Scientist: The target is a YdhG-like domain-containing protein.

Target sequence: MELQEIQQKLHLLLKSFVPPLRVRKESHEMFEVCGTKPVMQGKQKVDGFYFASVVPKPKDIRFYFFPIYTHPKQFETLSQAMQKCLKGKSCFHFKKMDDALINELSNMVSLGVQLYRKDNLI

Starting minibinder: SEELRIEMEAEKQEVFETRVAEMQALVARLREEGGASEVQLQEIMKNYFFAIDDEKDKVEAAYEEMERASQ

Backbone model:
């Protein structure tokens, strides 16, 4: 699977959860989603709570997934293939993608959405 | 080489640990002061994670150049 196809599949995956997520940025350099419930900063409403970003790089596609950082116990059982892609606490580097990885990501994003709903962020 | 790869991975881990500790201390201080919203705090954390990933890329690029120059 070519990098451009990986990027497109990750965009479609996140879009499939809109709603209850909301697209916050959509450009060549970044696709980003957040929760739909505004939070207050003083007397003004601001954007929803950050959820995930897809960022293309020359050699891979970066998937930044904030729920794994905020709820690490809920993501302890990643496959070995997914664990190899995880670089740090919340960023996945995808050089290759197969149906097993995309299905696992779909389950991870679904769980992230459920956790954000429980936290009243969507 | 294996020695350069080990050194590279150690440097990347040091970047990660140092920056995460800085981020956690900053976030904790801002929460205690009460002046930042949760949206502002998560933007800070997001920016740290993006910056850490970029800094690790720079470490990798430097080591790739060192290895190329040694061939």
């Amino acid at each position: 699977m070519e990098l451009q196809e990986i990027q497109q599949k990750l965009h479609l995956l996140l879009k499939s959860f809109v709603p209850p997520l909301r697209v916050r940025k959509e450009s060549h350099e970044m696709f980003e989603v957040c929760g739909t419930k505004p939070v207050m900063q003083g007397k003004q409403k601001v954007d929803g709570f950050y959820f995930a970003s897809v960022v293309p790089k020359p050699k891979d596609i970066r998937f930044y997934f904030f729920p794994i950082y905020t709820h690490p116990k809920q993501f302890e059982t990643l496959s070995q293939a997914m664990q190899k892609c995880l670089k740090g606490k919340s960023c996945f580097h995808f050089k290759k993608m197969d149906d097993a990885l995309i299905n696992e990501l779909s389950n991870m994003v679904s769980l992230g959405v459920q956790l954000y709903r429980k936290d009243n962020l969507i | 080489s294996e020695e350069l790869r080990i050194e590279m991975e150690a440097e990347k881990q040091e970047v990660f640990e140092t920056r995460v500790a800085e981020m956690q201390a900053l976030v904790a201080r801002l929460r205690e002061e009460g002046g930042a919203s949760e949206v502002q705090l998560q933007e800070i954390m997001k920016n740290y994670f993006f910056a850490i990933d970029d800094e690790k890329d720079k470490v990798e690029a430097a080591y790739e150049e060192m290895e190329r120059a040694s061939q």

Colleague: All structures and binding effects here are computed, and would need experiments to confirm them.

Scientist: The first design swaps A to E at position 61, in the binder's second helix, where alanine has no steady target contact. What happens?

Colleague: Predicted binding is improved, and this becomes the parent. E61 makes no steady contact either. Binder E38 now rests against target F49, but the contacts don't clearly explain the gain.

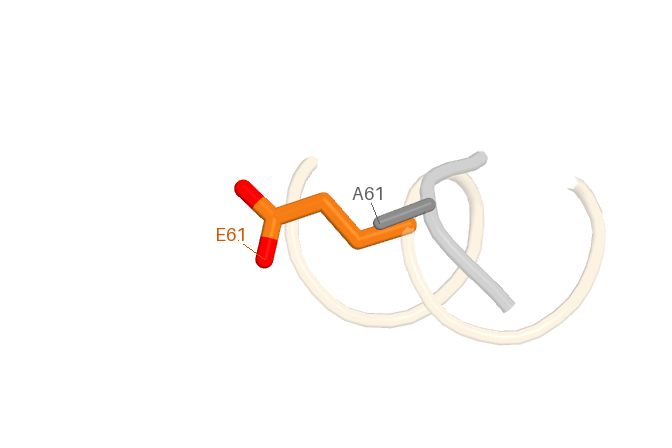
A to E at position 61, with the old side chain gray and the new orange; target residues, blue in close-ups, are too distant to appear. Only one of the repeated predictions is pictured each time, with dashes for its possible hydrogen bonds; the text goes by what most predictions agree on, which may be fewer bonds.

Scientist: Binder E43, in the same helix, forms a salt bridge with target R24. What about E to Y at position 43?

Colleague: The modelled interaction gets much weaker, with no reliable placement of the binder. An aromatic ring may suit this polar spot poorly.

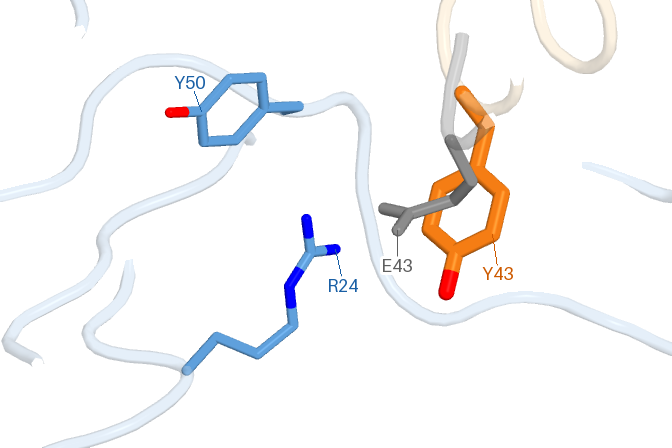
E to Y at position 43, with target R24 and Y50.

Scientist: And E to W at position 43, replacing the same partner of target R24?

Colleague: Predicted binding is reduced, though less than with tyrosine, and the binding mode is again uncertain. Tryptophan is the larger ring, so bulk alone doesn't explain their order.

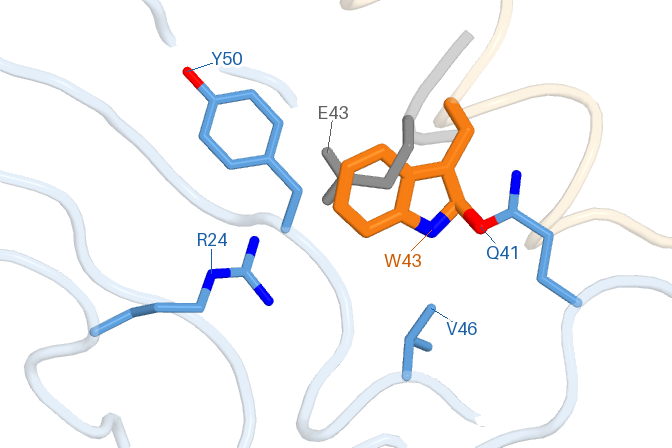
E to W at position 43, with target R24, Q41, V46 and Y50.

Scientist: Farther along the helix, binder D57 pairs with target R62. How does D to Y at position 57 fare?

Colleague: It is predicted to impair binding severely. No dependable arrangement emerges, plausibly because neutral tyrosine cannot balance the arginine's charge.

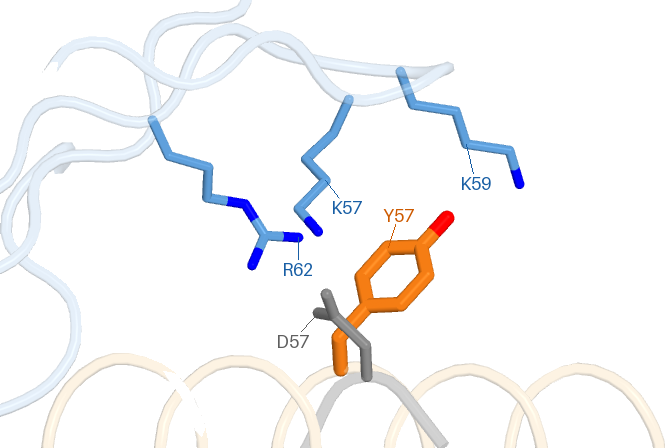
D to Y at position 57, with target K57, K59 and R62.

Scientist: Mid-helix, binder K46 bridges to target E32 and lies against target Y50, near the target's positive R24 and K25. What does K to L at position 46 do?

Colleague: Predicted binding is greatly reduced, and the new contacts are uncertain. Losing the salt bridge probably costs more than relieving the repulsion returns.

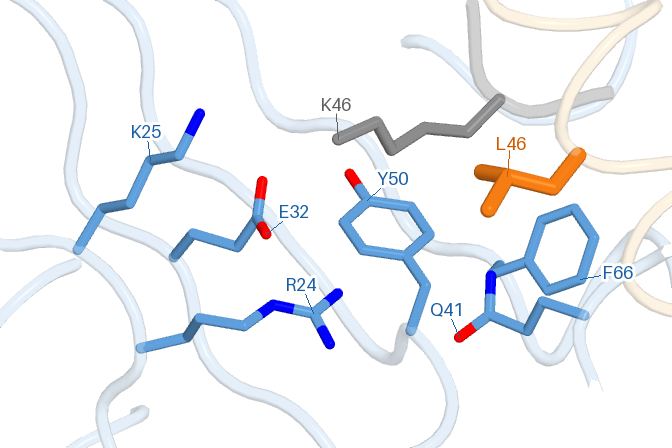
K to L at position 46, with target R24, K25, E32 and Y50.

Scientist: The binder's own F49, a turn along, sits against target F66, Y69 and K89. What about F to L at position 49?

Colleague: The modelled interaction gets weaker. Leucine keeps target F66 and Y69 but loses K89, suggesting it fills the site less fully. Elsewhere, binder M23 meets target Y69 and binder V39 meets target V46, while binder E38 and V39 leave target F49.

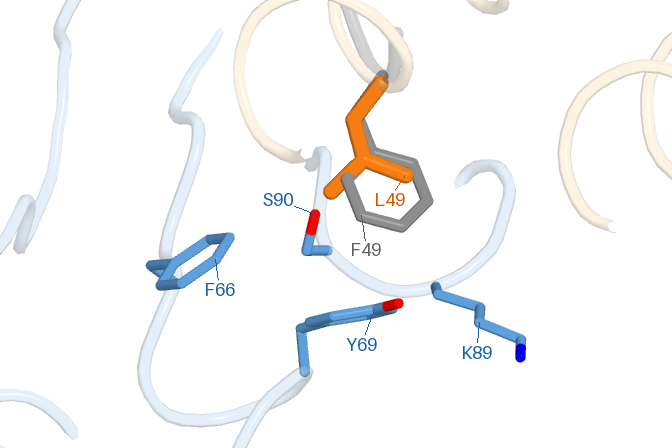
F to L at position 49, with target F66, Y69, K89 and S90.

Scientist: What if the glutamate bridging to target R24 is shortened, E to D at position 43?

Colleague: That is predicted to impair binding. Aspartate only grazes target R24, so the same charge apparently does less with a shorter reach. Binder M23 and V39 gain contact with target Y69 and V46 respectively, without making up the difference.

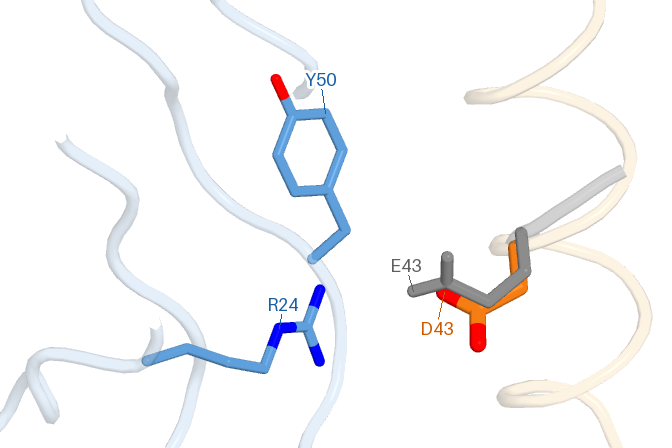
E to D at position 43, with target R24 and Y50.

Scientist: Take K to Y at position 46 with F to Q at position 50. The lysine contacts target E32 and Y50, and the phenylalanine, on the same helix, target M30 and Y64. The result?

Colleague: Predicted binding is sharply reduced, and the binder's position is unresolved. Losing either the charge pair or the hydrophobic contact could be responsible.

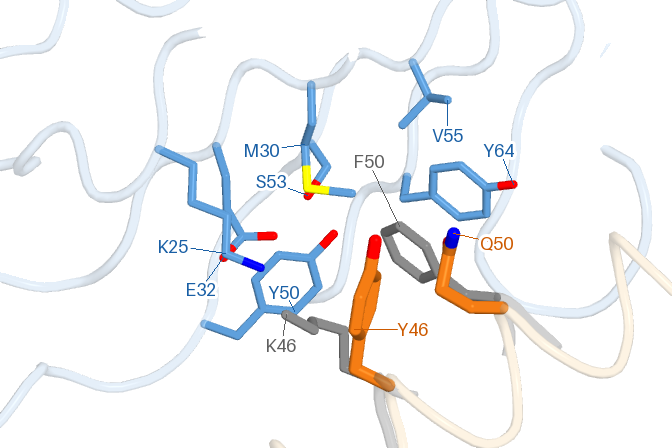
K to Y at position 46 and F to Q at position 50, overlaid on the parent's pose, with target M30, E32, Y50 and Y64.

Scientist: Binder D54, also in the second helix, forms a salt bridge with target K57. What follows from D to Y at position 54?

Colleague: A much weaker modelled interaction, with no trustworthy geometry. As at position 57, this positive stretch of the target seems to prefer a small acid to a ring.

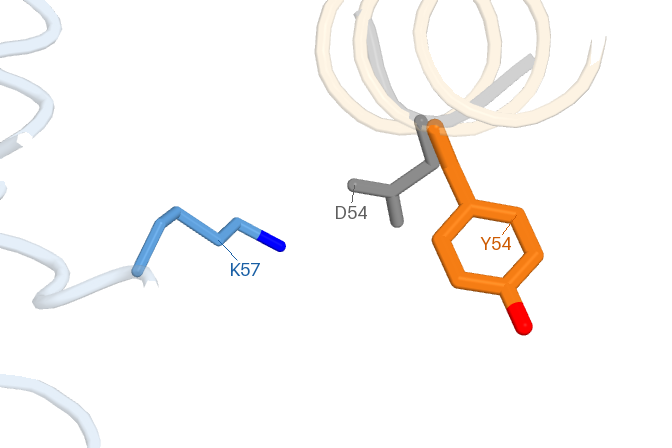
D to Y at position 54, overlaid on the parent's pose, with target K57.

Scientist: How about F to K at position 50, replacing the ring that touches target M30 and Y64?

Colleague: Predicted binding is greatly reduced, and the binder cannot be placed with confidence. A charged amine is probably a poor substitute against methionine and an aromatic ring.

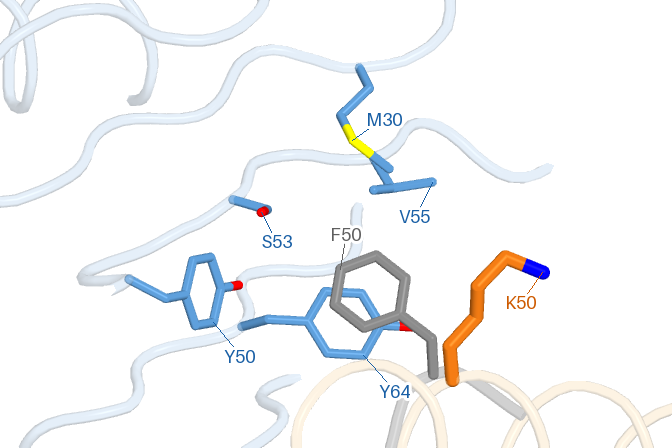
F to K at position 50, overlaid on the parent's pose, with target M30, S53 and Y64.

Scientist: Now F to Q at position 16 with E to Q at position 43. Binder F16, in the first helix, touches target G88 and K89, while binder E43 pairs with target R24. What happens?

Colleague: The modelled interaction gets much stronger, and this becomes the parent. Binder Q16 keeps only target G88, and binder Q43 has no steady contact. Binder M23 gains target Y69, and binder K46 is no longer near target K25, which may ease repulsion. Neither swap can be credited alone, but the salt bridge to target R24 appears dispensable here.

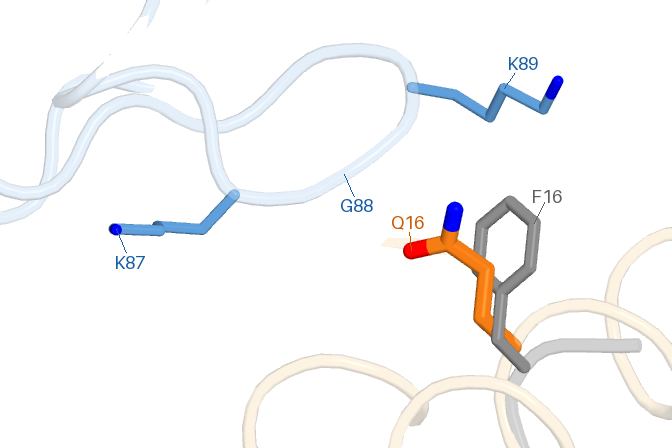
F to Q at position 16, with target K87, G88 and K89.

Scientist: Consider K to L at position 46 with D to Q at position 53. The lysine still contacts target E32 and Y50. The aspartate, two turns along, bridges to target R62 and hydrogen-bonds to target Y64 and H93.

Colleague: Together they are predicted to impair binding heavily, and the binder shifts. Its L46 lies against target Q41, F49, Y50 and F66, while its Q53 merely touches target Y64. Binder Q42 and Q43 gain hydrogen bonds to target D119 and the M40 backbone, respectively. These contacts seemingly cannot replace the lost polar network.

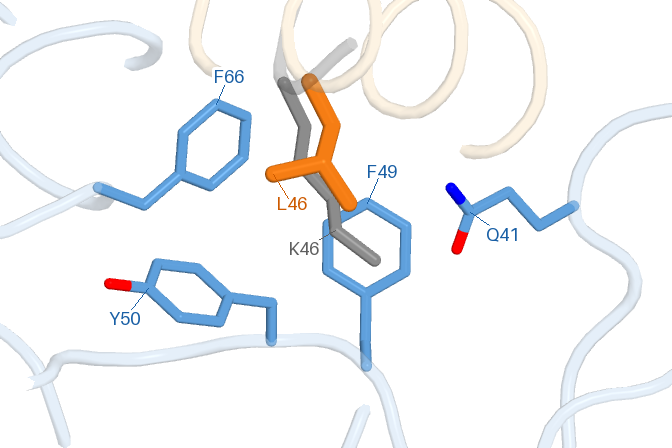
K to L at position 46, with the parent overlaid on the new pose beside target Q41, F49, Y50 and F66.

Scientist: In this parent, binder F49 touches target F66, Y69, K89 and S90. What does F to W at position 49 give?

Colleague: Predicted binding is strongly reduced, leaving no reliable contacts to read. The larger ring may not fit the space.

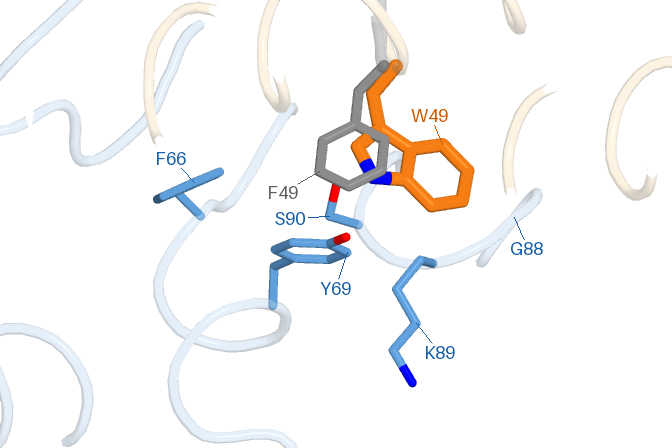
F to W at position 49, with target F66, Y69, K89 and S90.

Scientist: And F to R at position 49, among those same neighbors?

Colleague: The modelled interaction gets far weaker, and the arrangement is uncertain. Arginine can stack on rings, but burying its charge here is probably costly.

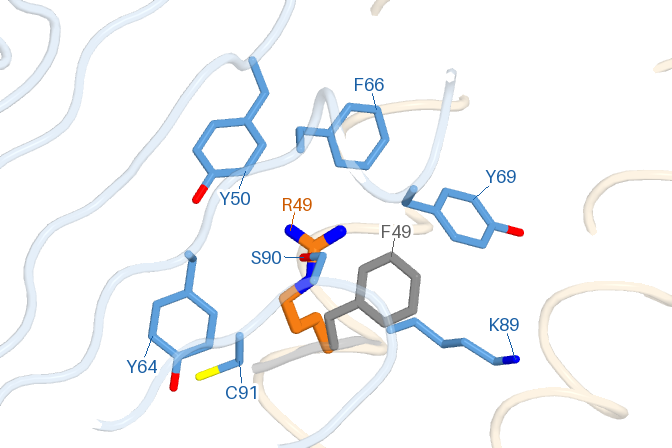
F to R at position 49, overlaid on the parent's pose, with target F66, Y69, K89 and S90.

Scientist: What of E to V at position 38 with F to S at position 49? Binder E38, early in the second helix, touches target F49, while binder F49 occupies the site by target F66 and Y69.

Colleague: Predicted binding is much reduced, with no settled placement. Small, polar serine probably leaves that site unfilled, though the valine's share cannot be separated.

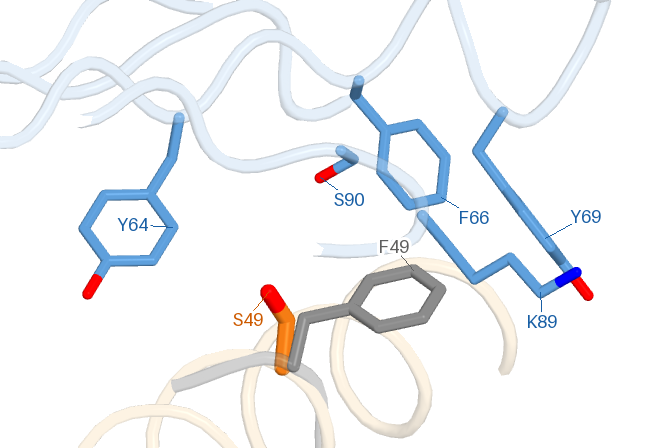
F to S at position 49, overlaid on the parent's pose, with target F66, Y69, K89 and S90.

Scientist: Another design combines K to R at position 46 and D to I at position 57. The old residues bridge to target E32 and R62, respectively. How does it fare?

Colleague: The modelled interaction gets much weaker, and its geometry is unclear. Arginine keeps its position's charge while isoleucine does not, so the lost acid is a plausible cause, but either swap could contribute.

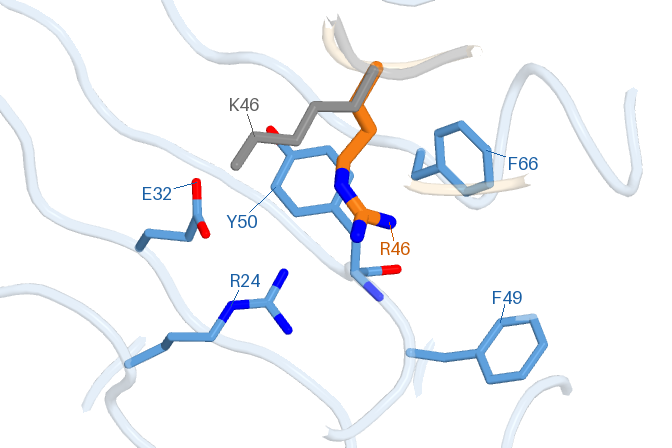
K to R at position 46, overlaid on the parent's pose, with target R24, E32 and Y50.

Scientist: And K to E at position 46 with F to D at position 49, replacing target E32's partner and the ring beside target F66 and Y69?

Colleague: This pair is predicted to impair binding severely, and no convincing complex emerges. Glutamate may repel target E32, and aspartate would put charge against aromatic rings.

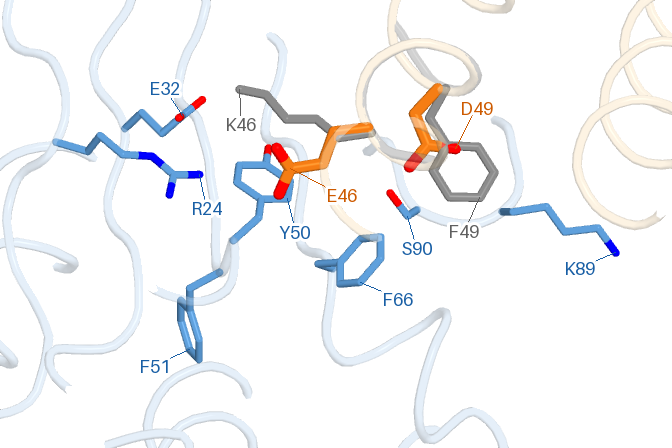
K to E at position 46 and F to D at position 49, overlaid on the parent's pose, with target R24, E32, F66 and K89.

Scientist: Binder Q42, in the second helix, lies against target F49, Y50 and F66. What about Q to S at position 42?

Colleague: Predicted binding is improved, making this the parent. Serine keeps target F49 and F66 and hydrogen-bonds to the target Y50 backbone. Binder Q43 gains a hydrogen bond to target R24, while binder V39 and K46 settle against target G48 and E32, respectively. The smaller side chain may let the helix sit closer.

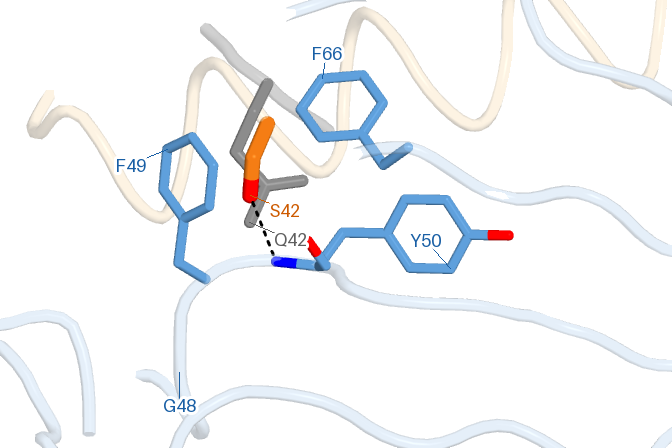
Q to S at position 42, with target G48, F49, Y50 and F66.

Scientist: Which design is best overall?

Colleague: That one, with predicted binding greatly improved over the start. It carries F to Q at position 16, Q to S at position 42, E to Q at position 43 and A to E at position 61.

Its sequence: SEELRIEMEAEKQEVQETRVAEMQALVARLREEGGASEVQLSQIMKNYFFAIDDEKDKVEEAYEEMERASQ

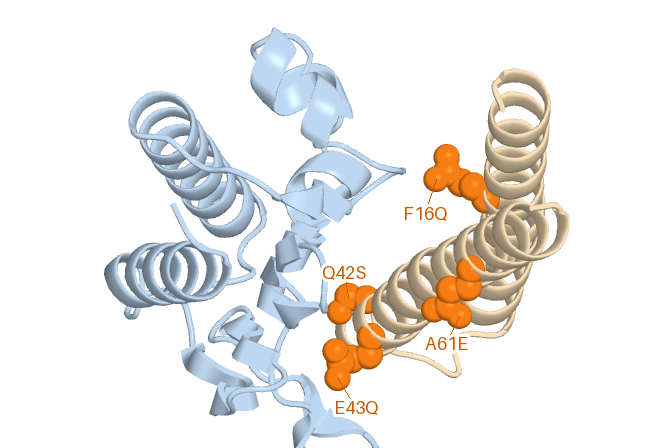
The final complex, with the target pale blue, the binder pale orange and side chains differing from the start as orange spheres.

Scientist: So what does this target want from a binder?

Colleague: The predictions favor an interface carried by the binder's second helix, with an aromatic center and matched charges. Phenylalanine suits position 49, against target F66 and Y69, and position 50, against target M30 and Y64. Lysine at 46 pairs with target E32, and aspartates at 53, 54 and 57 meet target R62 and K57, although position 53 changes only alongside another swap.

They also favor small, polar serine at 42, glutamines at 16 and 43 as a pair, and glutamate at 61 for unclear reasons. They argue against aromatic rings at 43, 54 or 57, a shortened acid at 43, losing the positive charge at 46, adding charge at 49 or 50, and either shrinking or enlarging the side chain at 49.